The target is DnrN, an iron-sulfur cluster repair protein from the Neisseriaceae. The site is a helical surface where methionines and other nonpolar residues lie among positively charged side chains.

Target sequence: MIDHELWQNASDSDIIDHILPRYHDTHRRQLDELIPLAEKVAGVHAGKFPAEMVPLLHTIQGELLSHMMKEERILFPMLKQGAGRAAAMPVRMMMHEHTEHDAAIERLLEITDNLQAPADACRSWQQLYSLAQELVDDLRDHIDLEDNILFARVLA

Starting minibinder, 91 residues: QNLDDYEVYLFSAPAEYEEDYSDAGAEYYYAVYFQNKDGKILGVYFAVDKDDNAKVYVLDKNGDWKLVEKVKGLKKKDIKKVAKEALKKVQ

Predicted complex (target, then binder):
């Protein structure tokens, strides 16, 4: 998904300017859409729909919004200003949070049987899992670009 | 030096033994960043051991972390206050 050769040759500022609309703004919209849809599907299919998905999505939203705010307000401005070693500390802290996001993705996949809706799932349930798969794929690409390209440069 | 206009952001993570800035014996660390409306960023770093004793560092103008204080029994509720006091010491 991520073209590593392309982004390895890009400046920090160009990478950040891509991340903000492609991933940060996108994740906000994805979760704003996902959570009400999950609540609707859970209400209609009580006892069949995985009960843990709604609270997990709320947790993911809260943690991801807080995470992205710290990157947007502190870390990314530091990187754009050429902070060098001064950015290493917040980089390591954000990479640690990425491991928590990876774990949340794995939990989401576990409770939803890898986002496989039952054969008789209604259209809203199928749409919910399709949108959730987009979030999972986008978040994995987002973390890859940050950890292995943008943040790796700070720690090298 | 007037921190009243700064937004404050708290970061935390478990300590990393292999990091250049991690303290051997620390179990976790906090970083407190202050940002004013002009985008100026000030930073305070806490390396905290298992007994809640902390070494407190301030980010200097060269991007280096300088030890400015040691605190015994650091409570999480006091981290922002201690960070503000540490910034004043490097004035």
């Amino acid at each position: 998904m991520i073209d590593h050769e392309l982004w390895q040759n890009a400046s920090d500022s160009d990478i950040i300017d891509h991340i903000l609309p492609r991933y940060h703004d996108t994740h906000r919209r994805q979760l704003d859409e996902l959570i009400p849809l999950a609540e609707k599907v859970a209400g209609v299919h009580a006892g069949k729909f995985p009960a843990e998905m709604v609270p997990l999505l709320h947790t993911i939203q809260g943690e991801l919004l807080s995470h992205m705010m710290k990157e947007e307000r502190i870390l990314f401005p530091m990187l754009k200003q050429g902070a060098g070693r001064a950015a290493a500390m917040p980089v390591r802290m954000m990479m640690h949070e990425h491991t928590e996001h990876d774990a949340a993705i794995e939990r989401l996949l576990e409770i939803t049987d890898n986002l496989q809706a039952p054969a008789d799932a209604c259209r809203s349930w199928q749409q919910l899992y399709s949108l959730a798969q987009e979030l999972v794929d986008d978040l994995r690409d987002h973390i890859d670009l940050e950890d292995n390209i943008l943040f790796a440069r700070v720690l090298a | 030096q007037n921190l009243d206009d700064y937004e404050v952001y708290l970061f935390s993570a478990p300590a990393e033994y292999e990091e250049d800035y991690s303290d051997a014996g620390a179990e976790y660390y906090y970083a407190v960043y202050f940002q004013n409306k002009d985008g100026k960023i000030l930073g305070v770093y806490f390396a905290v051991d298992k007994d809640d004793n902390a070494k407190v560092y301030v980010l200097d103008k060269n991007g280096d972390w300088k030890l400015v204080e040691k605190v015994k029994g650091l409570k999480k509720k006091d981290i922002k206050k201690v960070a503000k006091e540490a910034l004043k010491k490097v004035q």

Every structure and outcome here is a computed prediction, untested by experiment. Each round compares a variant with the current lead, initially the starting design. Substitutions are always in the binder.

## Round 1: Position 11

After Phe11 to Val, does binding go down?

Prediction: Yes, sharply. On strand 1, Phe11 nestles against the target's Lys70, Ile74, Pro90, Met93 and Met94. Valine is probably too short to fill that space, and no reliable bound arrangement emerges.

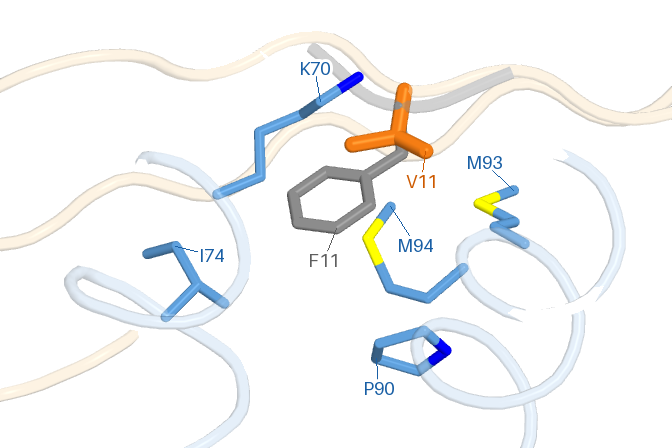
Phe11 to Val, with the old side chain gray, the new one orange, and target Lys70, Ile74, Pro90, Met93 and Met94 blue. In every panel, a dashed line is a polar contact in that particular model; the text follows the consensus of the predictions, so the two can differ.

## Round 2: Position 19

Does Glu19 to Arg retain, exceed or fall short of the current lead's binding?

Prediction: It retains it. The loop glutamate only grazes target Arg92. Arginine rests against it but brings two positive charges together, perhaps cancelling any gain.

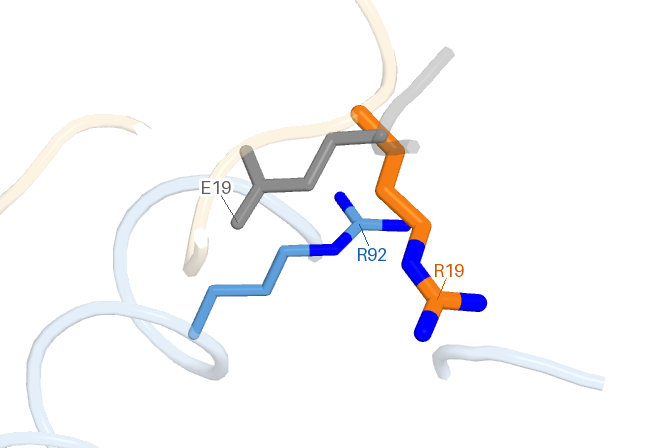
Glu19 to Arg beside target Arg92.

## Round 3: Positions 4 and 21

Suppose Asp4 to Ser and Tyr21 to Phe are introduced. Does binding drop?

Prediction: No, it stays level. Both sit in loops, and position 4 makes no lasting contact either way. Phe21 keeps target Met89 but gives up tyrosine's hydrogen bond to Arg85 and contact with Ala88.

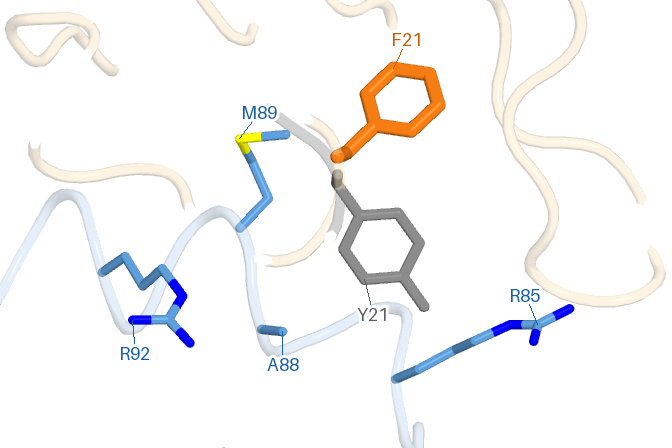
Tyr21 to Phe near target Arg85, Ala88 and Met89.

## Round 4: Position 21

Does Tyr21 to Leu help or hurt?

Prediction: Neither. Leucine also keeps only the contact with target Met89, suggesting that both ring and hydroxyl are dispensable. The starting design remains the current lead.

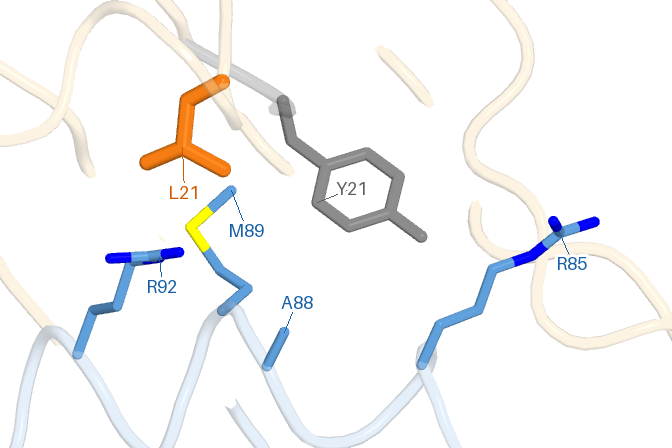
Tyr21 to Leu near target Arg85, Ala88 and Met89.

## Round 5: Positions 19 and 33

What's the verdict on Glu19 to Lys with Tyr33 to Met?

Prediction: Favorable, with stronger binding, so both carry forward. Lys19 makes no stable contact here. On strand 2, Met33 meets target Ile74, Met78 and Pro90, as tyrosine does, while binder Tyr9 gains target Met69. Flexible methionine may fit this nonpolar patch better, but neither substitution is tested alone.

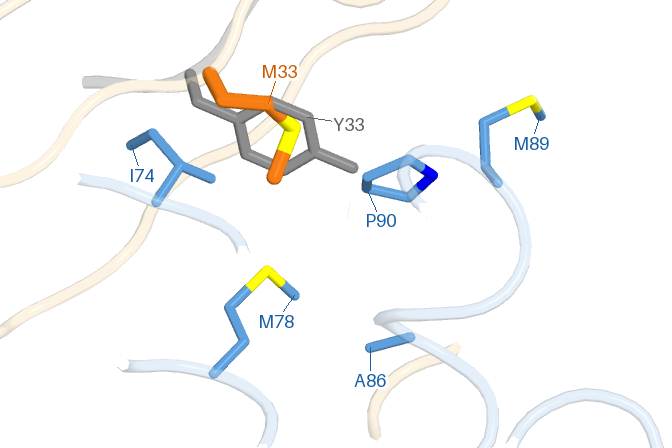
Tyr33 to Met near target Ile74, Met78 and Pro90.

## Round 6: Positions 30 and 33

Is there any binding benefit from Tyr30 to Met with Met33 to Leu?

Prediction: None; the pair is a major liability. On strand 2, position 30 still skims target Met93, and Leu33 keeps methionine's partners. Elsewhere, binder Glu7 loses its salt bridge to target Arg73, and Tyr9 loses target Met69 and Lys70. Branched leucine might shift the sheet, though either substitution could be responsible.

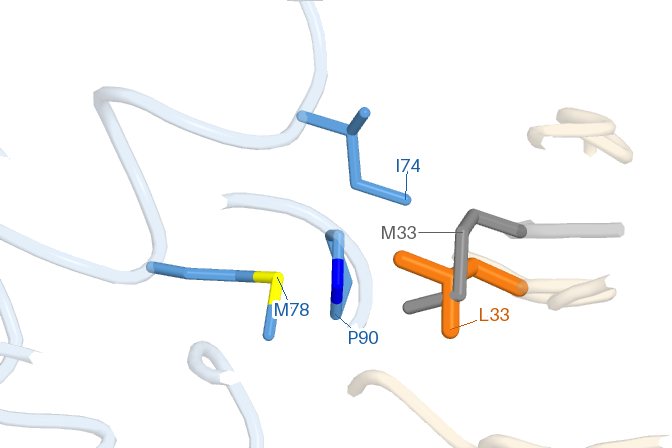
Met33 to Leu near target Ile74, Met78 and Pro90.

## Round 7: Positions 11 and 39

After Phe11 to Tyr and Gly39 to Ser, does binding go down?

Prediction: Yes, it goes down. Tyr11 keeps the ring's contacts and hydrogen-bonds to the backbone of target Lys70, while binder Leu10 loses its backbone bond to that residue. On strand 3, Ser39 preserves a backbone bond to target Gln81. The hydroxyl may sit poorly among nonpolar neighbors, but its effect is not isolated.

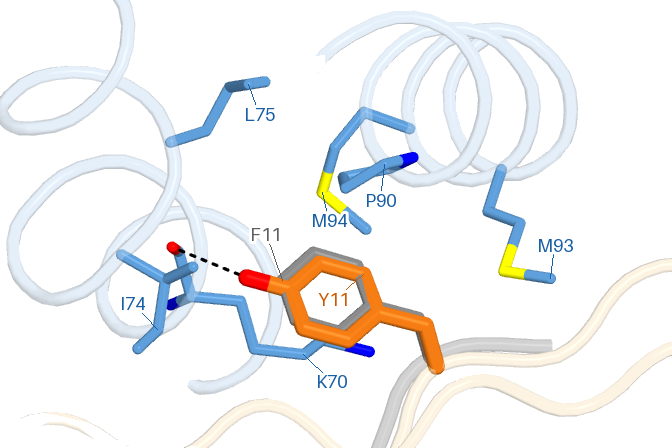
Phe11 to Tyr among target Lys70, Ile74, Pro90, Met93 and Met94.

## Round 8: Position 11

Does Phe11 to Asn match, exceed or fall short of the current lead's binding?

Prediction: It falls far short. Asparagine hydrogen-bonds to target Lys70 but abandons Ile74, Pro90 and Met94, and binder Leu10 loses its backbone bond. A small polar group apparently cannot replace the ring's nonpolar bulk.

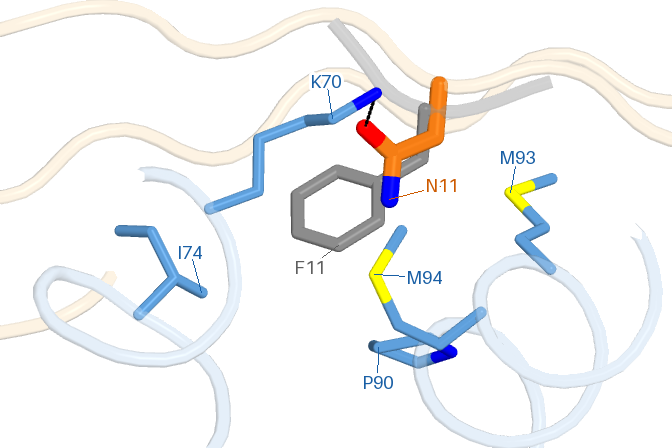
Phe11 to Asn among target Lys70, Ile74, Pro90, Met93 and Met94.

## Round 9: Positions 12 and 64

Assume Ser12 to Pro and Asp64 to Thr. Is binding expected to drop?

Prediction: Yes, steeply. In the current lead, Ser12 brushes target Met93 and His96, and Asp64, on strand 5, forms a salt bridge with target Arg85. The variant cannot be placed confidently. Proline may distort strand 1, and threonine removes the charge, so either could contribute.

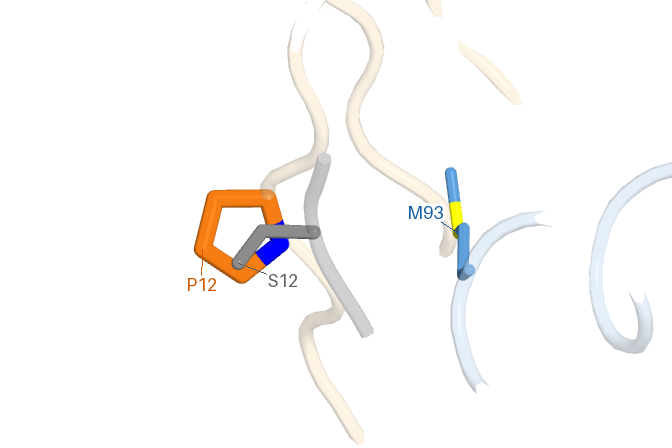
Ser12 to Pro near target Met93.

## Round 10: Positions 9 and 33

Does Tyr9 to Phe with Met33 to Tyr help or hurt?

Prediction: It hurts. Position 9, on strand 1, loses target Met69 and Lys70, position 33 loses target Met78, and binder Leu10's backbone bond disappears. This fits a preference for Met33 without proving it.

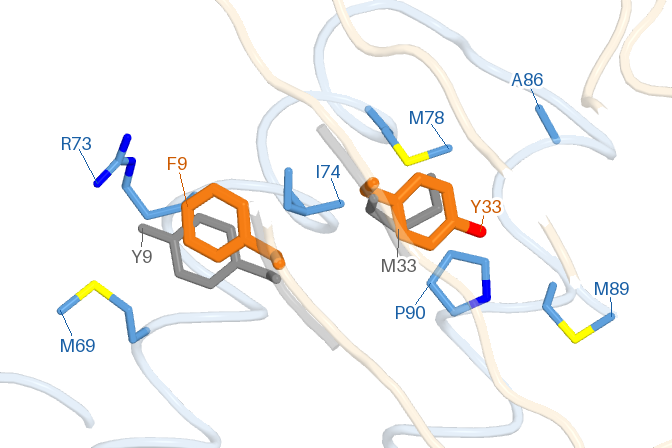
Tyr9 to Phe and Met33 to Tyr near target Met69, Arg73, Ile74, Met78 and Pro90.

## Round 11: Position 9

What's the binding verdict on Tyr9 to Met?

Prediction: No real change, so Tyr9 stays. Methionine covers the same target residues: Met69, Lys70, Arg73 and Ile74. Among other shifts, binder Leu10's backbone bond goes again, so its loss alone probably doesn't explain the earlier setbacks.

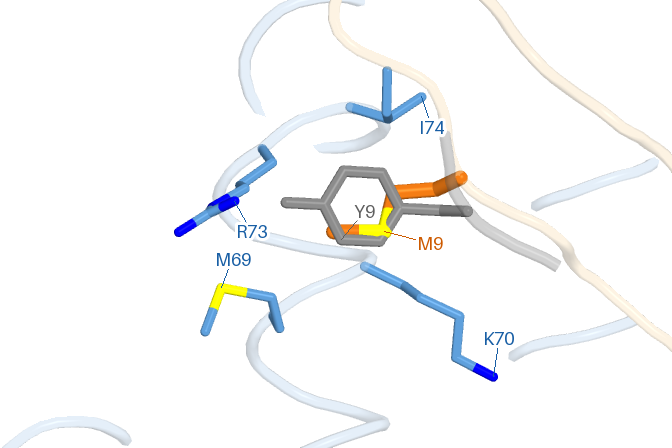
Tyr9 to Met beside target Met69, Lys70, Arg73 and Ile74.

## Round 12: Positions 11 and 12

Any benefit from Phe11 to Ile with Ser12 to Leu?

Prediction: None; binding is far weaker. With both strand 1 substitutions, no dependable complex emerges. Isoleucine, like valine, may fail to fill the ring's place between target Ile74 and Met93, though Leu12 could share the blame.

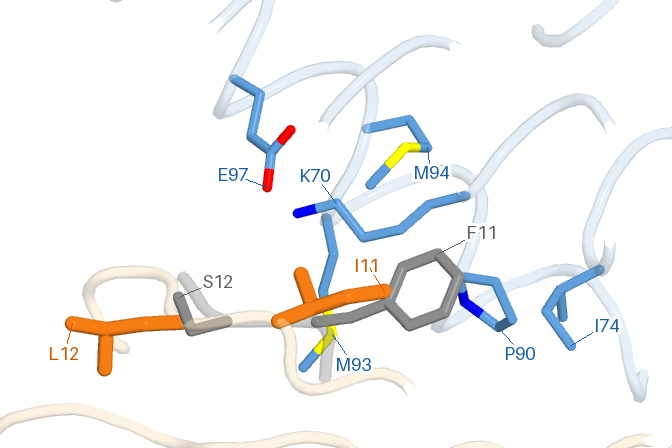
Phe11 to Ile and Ser12 to Leu near target Lys70, Ile74, Met93 and Met94.

## Round 13: Positions 62 and 63

After Asn62 to His and Gly63 to Tyr, does binding weaken?

Prediction: No, it stays level, and neither is kept. Loop position 62 has no lasting contact either way. On strand 5, Tyr63 replaces glycine's faint contacts with a hydrogen bond to target Gln81 and packing against Ala83 and Ala86. Added contact need not mean improvement.

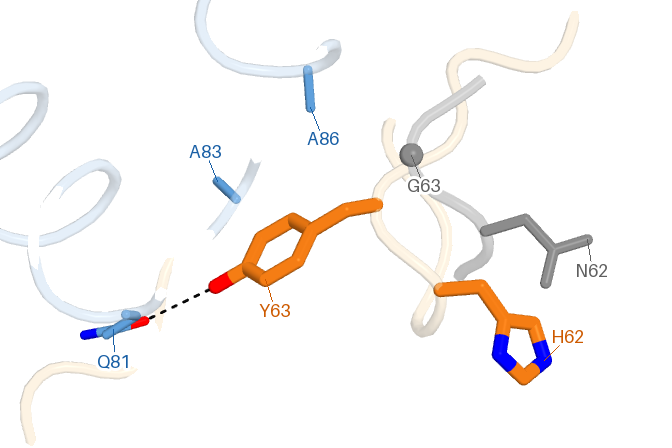
Gly63 to Tyr and Asn62 to His with target Gln81, Ala83 and Ala86.

## Round 14: Position 35

Does Gln35 to Thr retain, exceed or fall short of the current lead's binding?

Prediction: It exceeds it and becomes the current lead. On strand 2, glutamine's hydrogen bond to the backbone of target Arg73 gives way to packing against Arg73 and Ile74. Threonine's methyl group and preference for strands may both help.

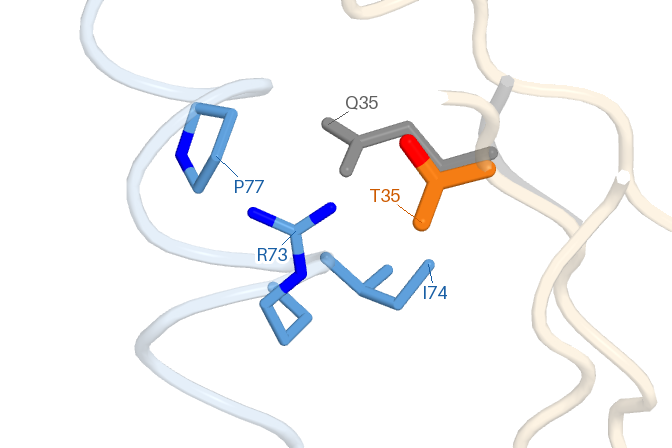
Gln35 to Thr beside target Arg73, Ile74 and Pro77.

## Round 15: Positions 35 and 64

Suppose Thr35 to Trp comes with Asp64 to Glu. Does binding drop?

Prediction: Yes, it drops. Trp35 still touches target Arg73 and Ile74, while Glu64 keeps its charge but loses the salt bridge to target Arg85. Tryptophan's bulk, glutamate's extra length or both could be responsible.

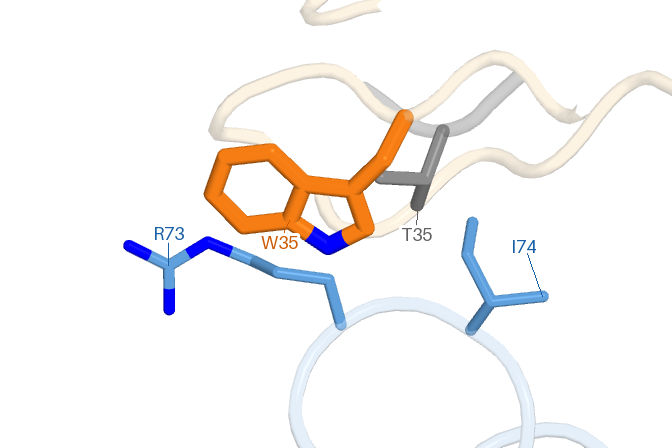
Thr35 to Trp beside target Arg73 and Ile74.

## Round 16: Positions 33 and 35

Does Met33 to Val with Thr35 to Gln help or hurt?

Prediction: It hurts badly. Shorter Val33 no longer reaches target Met78, Gln35 loses target Arg73, and binder Tyr9, Gly39 and Ile41 also shed contacts. Undoing the favorable Thr35 likely explains some of the decline, leaving valine's share uncertain.

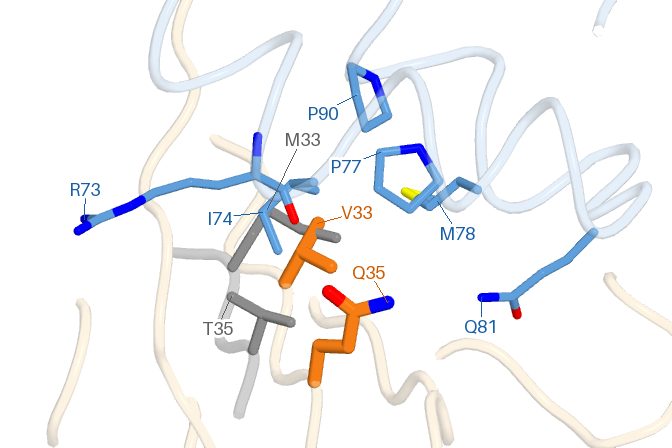
Thr35 to Gln and Met33 to Val near target Arg73, Ile74 and Met78.

## Round 17: Position 45

What's the verdict on Tyr45 to Ala?

Prediction: Favorable, with stronger binding, and Ala45 joins the current lead. On strand 3, both side chains touch target Met89, while binder Thr35 loses target Arg73. The contacts don't explain the gain, though alanine might relieve crowding.

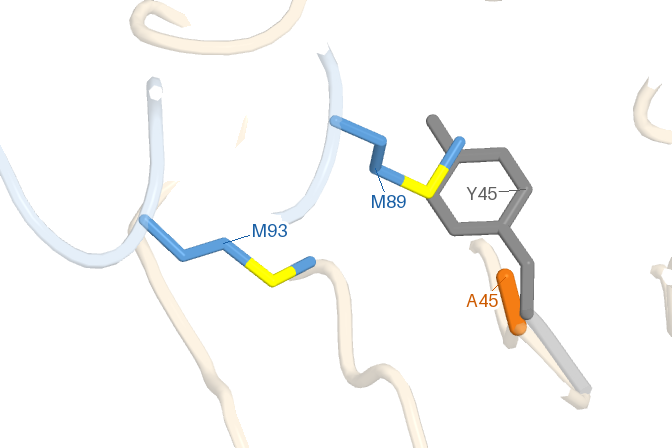
Tyr45 to Ala near target Met89 and Met93.

## Round 18: Position 11

Is there any binding benefit from Phe11 to Trp?

Prediction: None; it's a liability. Tryptophan keeps phenylalanine's target partners, but binder Leu10 loses its backbone bond and loop contacts rearrange around target Arg92 and Thr99. The larger ring may nudge the binder out of place.

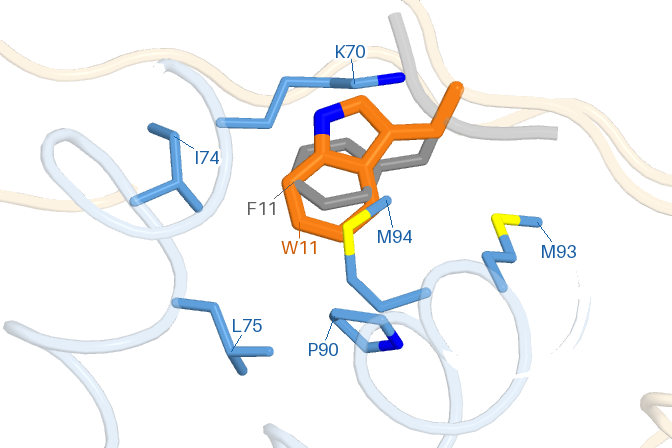
Phe11 to Trp among target Lys70, Ile74, Pro90, Met93 and Met94.

## What DnrN wants from a binder

The best design comes from round 17 and combines Glu19 to Lys, Tyr33 to Met, Gln35 to Thr and Tyr45 to Ala. Its predicted binding is far better than the starting design's, and its interface is modelled with confidence.

Final sequence: QNLDDYEVYLFSAPAEYEKDYSDAGAEYYYAVMFTNKDGKILGVAFAVDKDDNAKVYVLDKNGDWKLVEKVKGLKKKDIKKVAKEALKKVQ

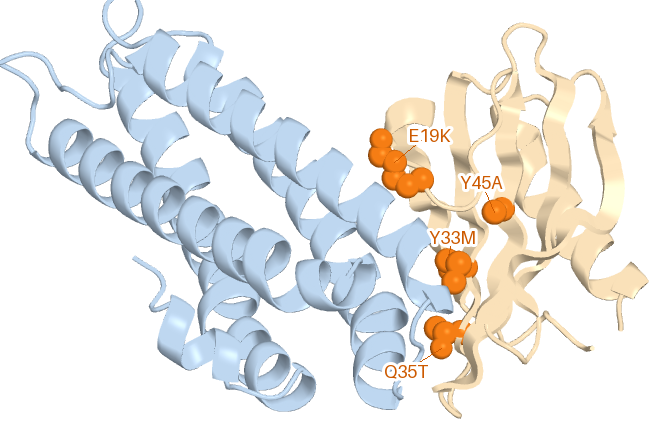
The final complex, with the target pale blue, the binder pale orange and side chains that differ from the start as orange spheres.

The predictions favor a sheet that covers the target's nonpolar patch with closely fitting side chains. Binder Phe11 is central: every smaller, larger or more polar replacement tried fares worse, alone or paired. Around target Ile74, they favor compact Thr35, tyrosine or methionine at binder position 9, and flexible Met33, although that last preference rests on paired substitutions. Facing target Met89, small Ala45 beats tyrosine, while binder position 21 accepts tyrosine, phenylalanine or leucine.

Acidic binder residues complement the target's arginines in the final model: Glu7 pairs with Arg73, Glu18 and Asp20 with Arg92, and Asp64 with Arg85. On paired evidence only, the predictions argue against replacing Asp64, and against proline at binder position 12, leucine or valine at 33 and tryptophan at 35. Overall, they appear to favor side chains of suitable size over extra bulk or extra hydrogen bonds.